Biochemist: The target is the PH domain of Caenorhabditis elegans protein unc-112: VPELADYLKYMKPKKLAAFKGFKRAFFSFRDLYLSYHQSSSDVNSAPLGHFSLKGCEVSQDVSVGQQKYHIKLLLPTAEGMIDFILKCDSEHQYARWMAACRLASR

The starting nanobody, numbered sequentially along its chain, is: QVQLQESGGGLVQAGGSLRLSCAGSGRFSSLLRIAWFRQAPGKEREFVSSIFIESGLIVYRDSVKGRFTIARDNAANAVYLQMNSLKPEDTAVYYCAAINNLLDRTYWGQGTQVTVSS

The predicted pose of the binder on its target:
Amino acid sequence: VPELADYLKYMKPKKLAAFKGFKRAFFSFRDLYLSYHQSSSDVNSAPLGHFSLKGCEVSQDVSVGQQKYHIKLLLPTAEGMIDFILKCDSEHQYARWMAACRLASR
Amino acid sequence: QVQLQESGGGLVQAGGSLRLSCAGSGRFSSLLRIAWFRQAPGKEREFVSSIFIESGLIVYRDSVKGRFTIARDNAANAVYLQMNSLKPEDTAVYYCAAINNLLDRTYWGQGTQVTVSS
């Protein structure tokens, strides 16, 4: 059972820019891993992404002005640091997910 | 960039077993998911199983659960698919893929033929 699970929006670096803007996915947080699927009905299938937040930088994203409820995850990769942006729909969701991300990043 | 080489395919009677291997040209990055896909003649390529390198998270297609087992051998820099209780419907070319979900990049092997006779 995941510790948190919500629909959130996300955006990956523009280098992969077939899609501009945010996509929606079902995110789950368990055992310090972040996973996401296209919908909550897909959770028994391979996730679209699954990665550890350990050692990554977590911040409020201020790169594009009014970024309310955006969480910026700065992830190390073999090709350098990349930004993975989460968009929450409310202050309550943001507080829960920011706390979880900060805990996992330690 | 990683290059992948599948091996272990062949002809086997129904109920038999085969073990496929996916060997990488270099060490698998912790960010990769190594997956097996298969494609039968006239059908679209379909997912079979995968393993995330860092976490060890494993996923199976429902139709192979209990019959197939995916495992990683770090010493050999390889991922294996043990296929037991094979059925004629498992006949396909099996492909290994290394998937980087963060960068939306997939590296494919050349494929190995698996044929299950009745």

Structural biologist: All structures and outcomes here are computed rather than measured, so they are plausible but unconfirmed.

Biochemist: What do the nanobody substitutions L57T, N101Q and L102T do together?

Structural biologist: Predicted affinity falls sharply, and the variant cannot be placed reliably. L57 in CDR2 rests on target P47 and H50. In CDR3, N101 hydrogen-bonds to target K12 and L48, while L102 fills a hydrophobic patch of F51, L75, I82 and F84. The smaller, polar threonines may cover these surfaces poorly.

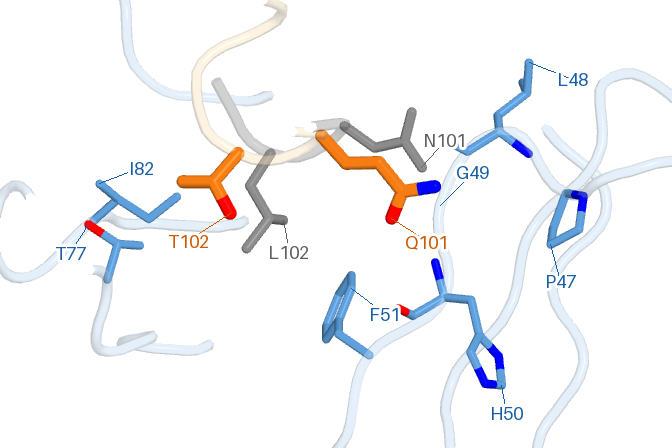
N101Q and L102T overlaid on the earlier pose near target L48, F51 and I82, with old side chains gray, new ones orange and target residues blue. Here and below, any dashes link polar atoms that lie close in one sampled model; the description keeps to bonds found in a majority of the models.

Biochemist: And F52Y, in CDR2?

Structural biologist: It is predicted to weaken binding. F52 lies against target P47 and H50, but without a dependable pose, the added hydroxyl's cost is unexplained.

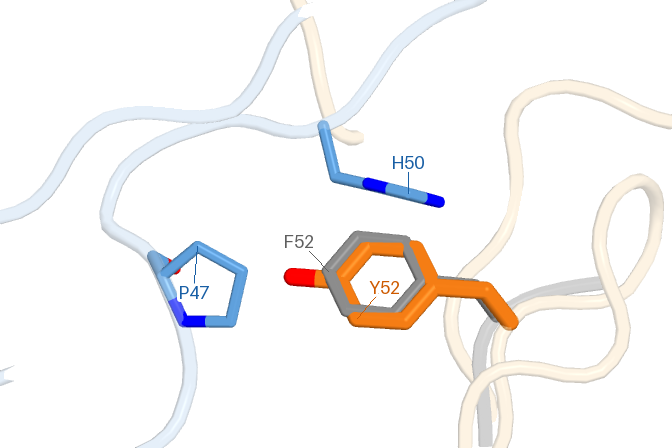
F52Y beside target P47 and H50.

Biochemist: How about S55T, L57F and R105N?

Structural biologist: Computed binding goes down, with the pose uncertain. S55 in CDR2 touches target Y33 and hydrogen-bonds to H50, next to L57, so extra bulk may crowd that spot. Asparagine also cannot keep the salt bridge from CDR3's R105 to target E79.

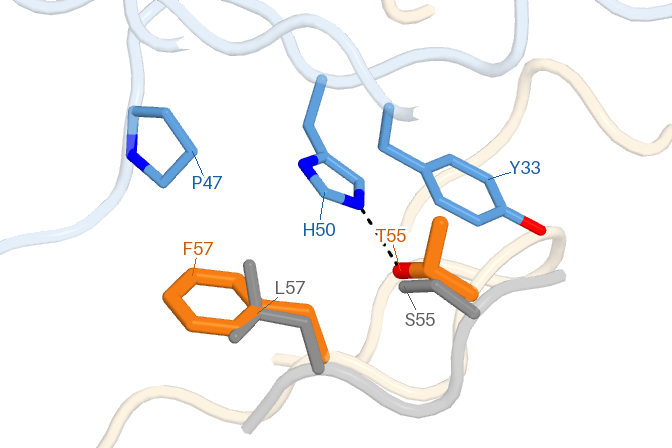
S55T and L57F near target Y33, P47 and H50.

Biochemist: What about L103Y in CDR3?

Structural biologist: That is expected to hurt. Leucine sits against target E79 and I82, where a ring may fit poorly, though no trustworthy pose emerges.

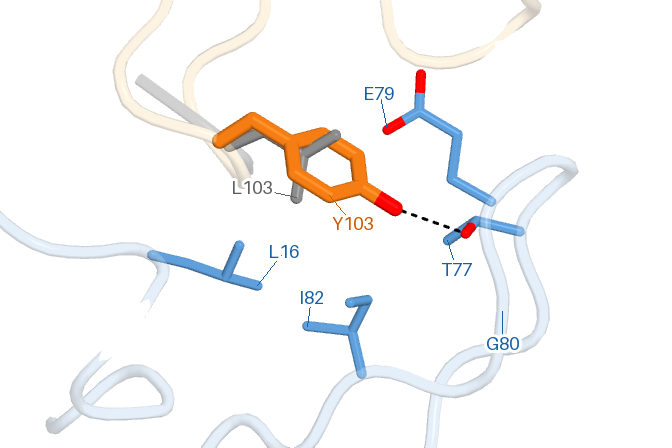
L103Y near target E79 and I82.

Biochemist: Suppose we combine L31Y in CDR1 with N101F.

Structural biologist: Predicted affinity rises, making this the baseline, our best design so far. Y31 keeps leucine's contact with target T77, reaches F51 and hydrogen-bonds to the P76 backbone. F101 gives up target L48 but keeps its backbone bond to K12 and spreads over G49, H50 and F51. Both rings plausibly bury more surface, though their contributions cannot be separated.

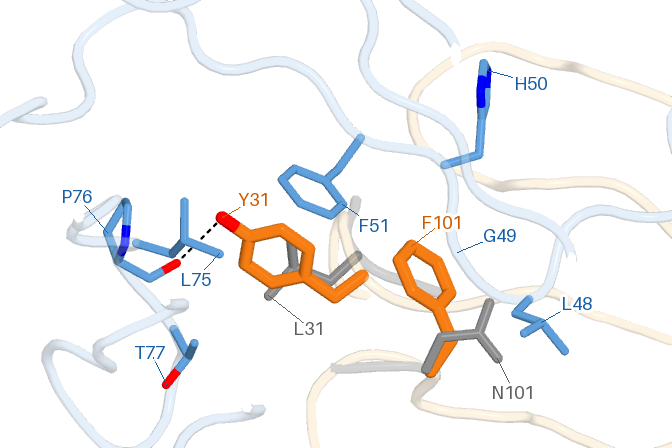
N101F and L31Y around target H50, F51, P76 and T77.

Biochemist: And Y31K with F101V on that baseline?

Structural biologist: The pair is predicted to be strongly deleterious, and yields no convincing pose. Both rings on target F51 disappear, and neither a charged lysine nor a short valine seems likely to replace them.

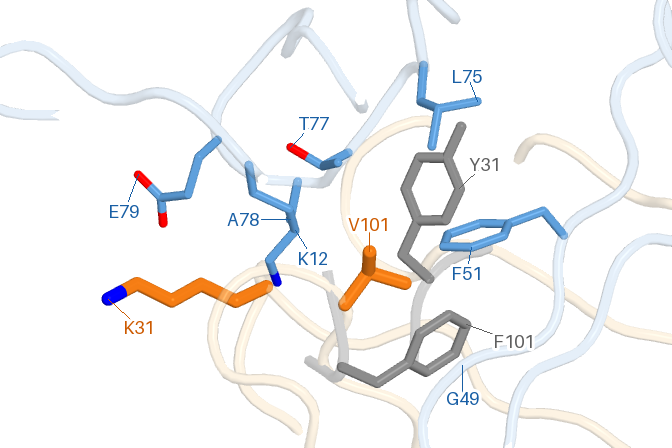
F101V and Y31K near target G49, F51 and T77.

Biochemist: What does V59S do in CDR2?

Structural biologist: Computed binding goes up, and serine joins the baseline. Valine touches target S45 and A46, serine only A46. Meanwhile, nanobody F52 gains target G49, and L103 gains I82. A smaller side chain may let the surfaces settle together.

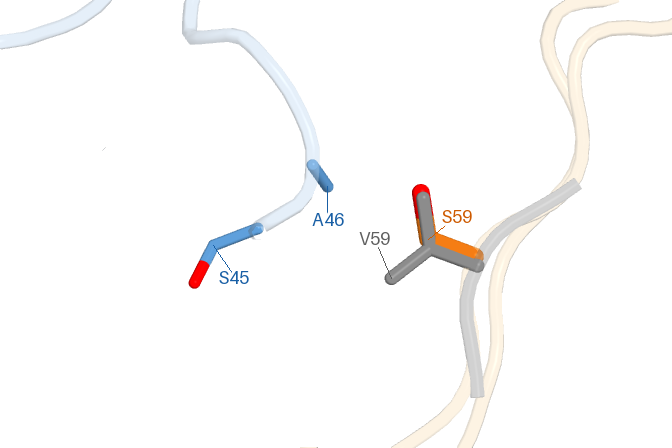
V59S beside target S45 and A46.

Biochemist: How does F52N fare?

Structural biologist: Predicted affinity drops steeply. The pose is unresolved, but a small amide probably cannot replace the ring covering target P47, G49 and H50.

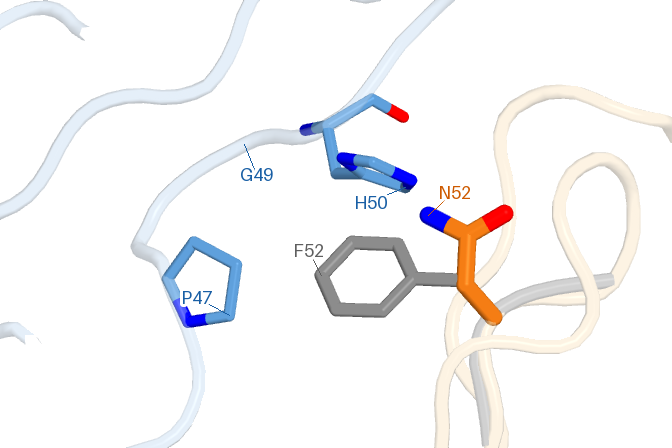
F52N overlaid on the earlier pose at target P47, G49 and H50.

Biochemist: What about E54H in CDR2 with L102W?

Structural biologist: They are predicted to weaken binding greatly. Position 54 trades a hydrogen bond to the target S52 backbone for one to Y33. W102 adds target F51, T77 and I82 to leucine's L75 and F84, but loses the backbone bond to K12. Nanobody Y31 leaves target F51, and R105 loses its salt bridge, suggesting that tryptophan displaces its neighbors.

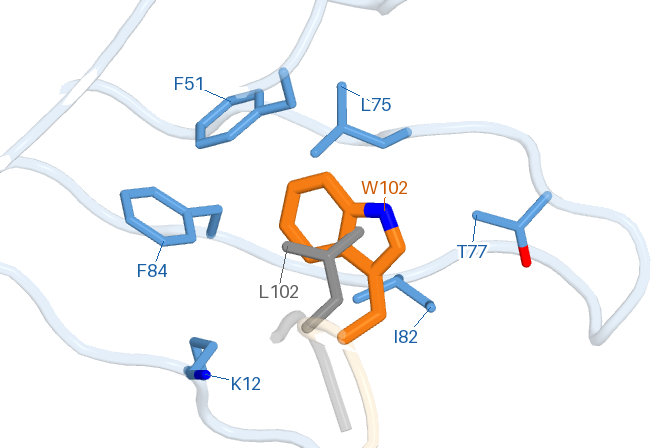
L102W among target F51, L75, I82 and F84.

Biochemist: And S50L in CDR2?

Structural biologist: It is expected to hurt. Serine only grazes target A46, whereas leucine presses against it, and nanobody R33 gains hydrogen bonds to the target P47 and L48 backbone. These added contacts do not explain the decline.

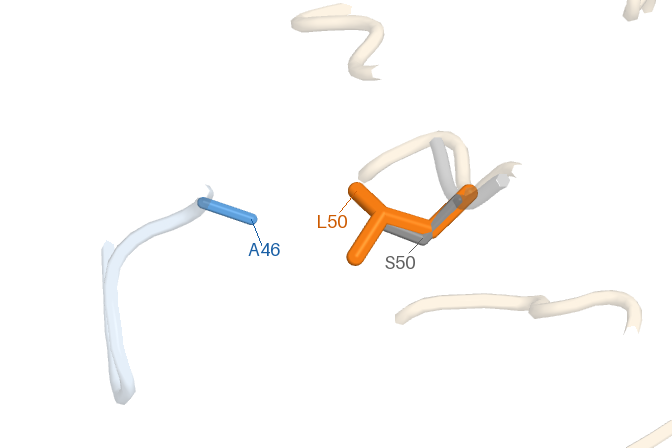
S50L beside target A46.

Biochemist: What happens with F101Q?

Structural biologist: Computed binding goes far down. Glutamine still touches target G49 and F51 and hydrogen-bonds to the H50 backbone, but neighboring L102 loses target K12 and F84. This single substitution suggests that the ring matters more than a new polar bond.

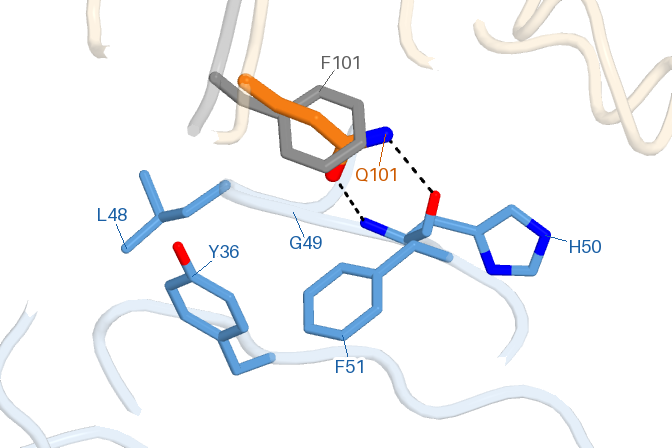
F101Q against target G49, H50 and F51.

Biochemist: How about S59V with L103I?

Structural biologist: Predicted affinity falls. Valine, like serine, touches target A46, but restores the previously less favorable residue. I103 leaves target E79 and I82 for L16, perhaps because it branches nearer the backbone, and L102 loses its bond to target K12.

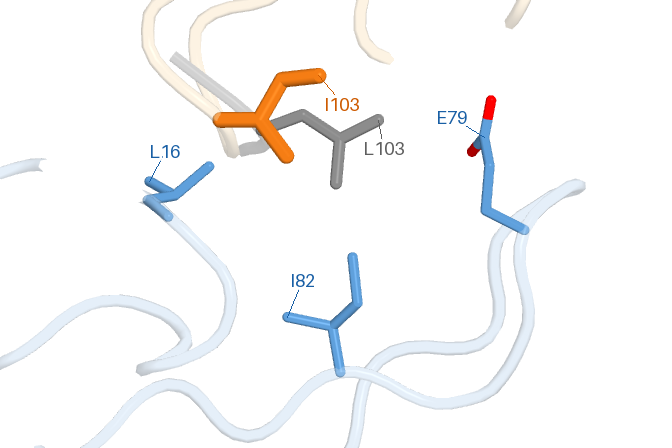
L103I among target L16, E79 and I82.

Biochemist: And D104E in CDR3?

Structural biologist: It is predicted to be neutral, so aspartate stays. The longer glutamate keeps the salt bridge to target K12 and also reaches K23. Exposed charge pairs often add little, since water competes for them.

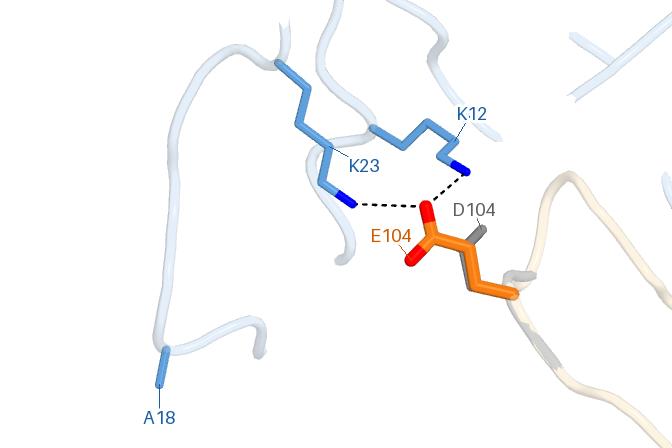
D104E near target K12 and K23.

Biochemist: What about R33P in CDR1, F52Y and Y107N in CDR3?

Structural biologist: The combination is predicted to be beneficial and becomes the baseline. R33 only brushes target A46 and P47, proline makes no lasting contact, and neither residue at 107 does. Y52 keeps target P47 and H50 but drops G49. Framework F47 gains target A46, while nanobody E54 and L102 lose hydrogen bonds. The contacts offer no clear explanation, and since F52Y alone was unfavorable earlier, context probably matters.

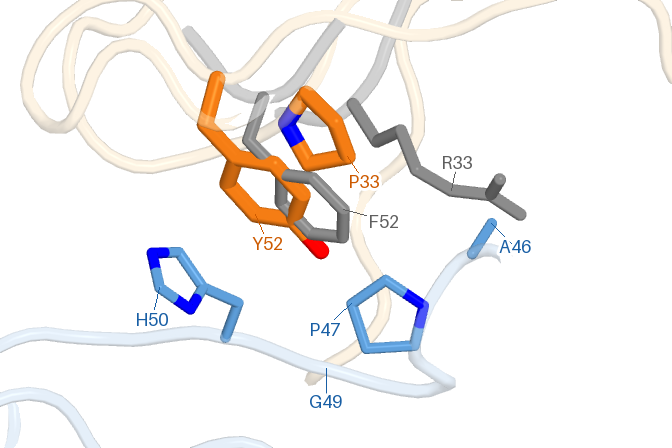
F52Y and R33P near target A46, P47 and H50.

Biochemist: What does S59Y do?

Structural biologist: It is predicted to weaken binding. Tyrosine extends beyond target A46 to N44, S45 and P47, but nanobody F47 loses A46 and L57 loses P47. As with valine, bulk here seems to cost contacts elsewhere.

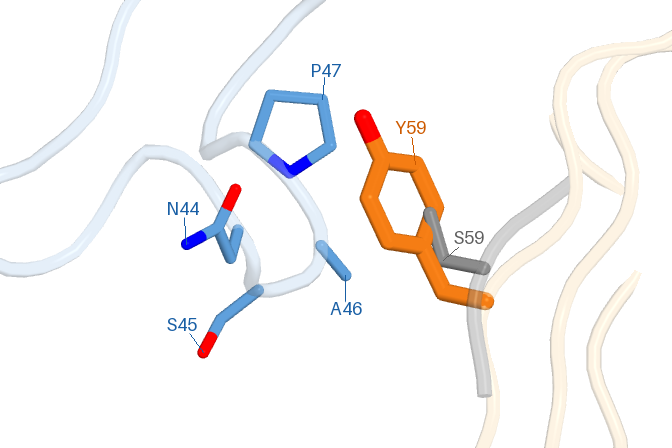
S59Y along target N44, S45, A46 and P47.

Biochemist: And Y31N, L57T and L102N together?

Structural biologist: Predicted affinity plunges, and the model finds no reliable placement. Y31 covers target F51, L57 covers P47 and H50, and L102 covers L75 and F84. Small polar replacements probably strip away hydrophobic packing, though no single one can be blamed.

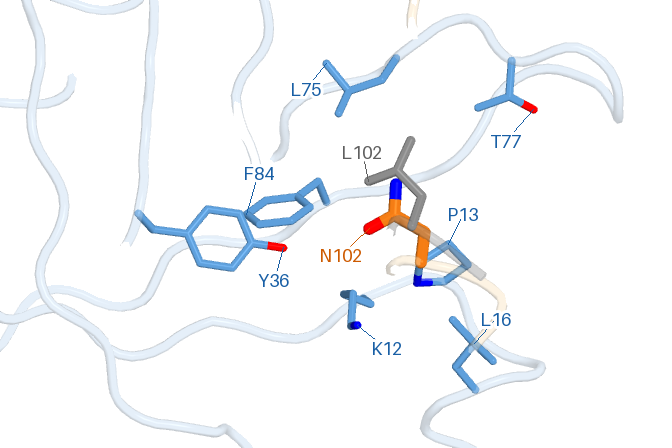
L102N overlaid on the earlier pose near target L75 and F84.

Biochemist: How about Y52L with E54F?

Structural biologist: These are expected to hurt badly. The ring on target P47 and H50 goes, while a bulky one replaces a glutamate that scarcely reaches target Y33. With the pose in doubt, either could be responsible.

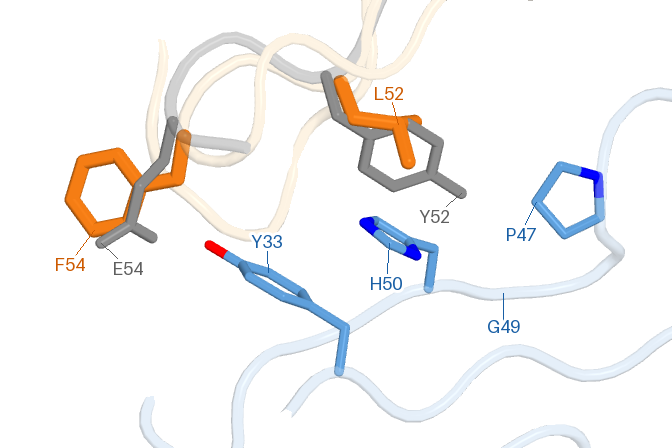
Y52L and E54F overlaid on the earlier pose near target Y33, P47 and H50.

Biochemist: What about S55R, L102R and D104E?

Structural biologist: Computed binding goes down sharply, and the nanobody sits differently. R55 abandons target Y33 and H50 for the K54 backbone. R102 leaves target L75 and F84 and pairs with E79, while E104 reaches target Y10, K23 and Y36 as well as K12. The new polar contacts apparently cannot replace the lost packing.

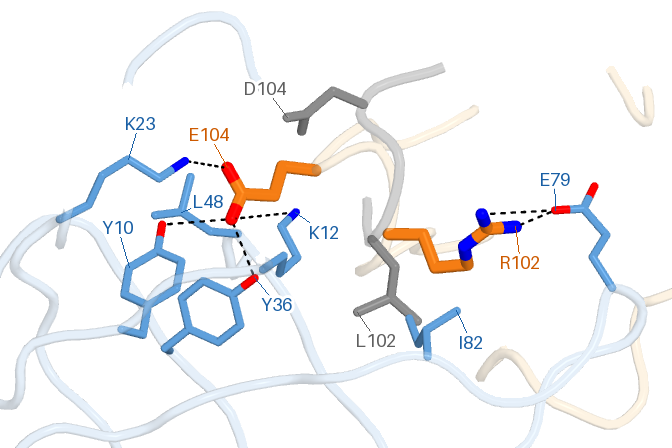
L102R and D104E near target K12, K23, Y36 and E79.

Biochemist: Which design comes out best?

Structural biologist: The one carrying L31Y, R33P, F52Y, V59S, N101F and Y107N. Its predicted affinity is far above the start's, with moderate confidence in the interface. Its sequence is: QVQLQESGGGLVQAGGSLRLSCAGSGRFSSYLPIAWFRQAPGKEREFVSSIYIESGLISYRDSVKGRFTIARDNAANAVYLQMNSLKPEDTAVYYCAAINFLLDRTNWGQGTQVTVSS

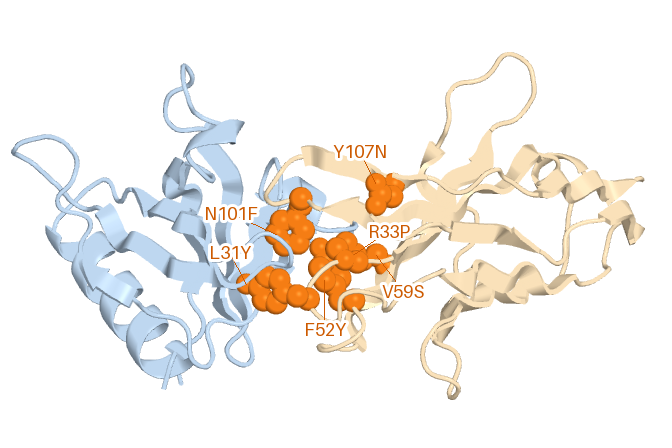
The final complex, with the target pale blue, the nanobody pale orange and substituted side chains as orange spheres.

Biochemist: So what does this target want from a binder?

Structural biologist: The predictions favor hydrophobic coverage of its strands. That means phenylalanine at nanobody 101 on target G49, H50 and F51, leucine at 102 on L75 and F84, and leucine at 103 by I82. A ring at 52 and leucine at 57 cover target P47 and H50, and tyrosine at 31 meets F51, although 31 and 57 never change alone.

Around that core, the favored designs keep serine at 55 bonded to target H50, small residues at 50 and 59 beside A46, an acid at 104 for K12 and arginine at 105 for E79. The predictions argue against making the core polar, or adding bulk at 50, 59, 103 and probably 102, even when the larger side chain touches more of the target.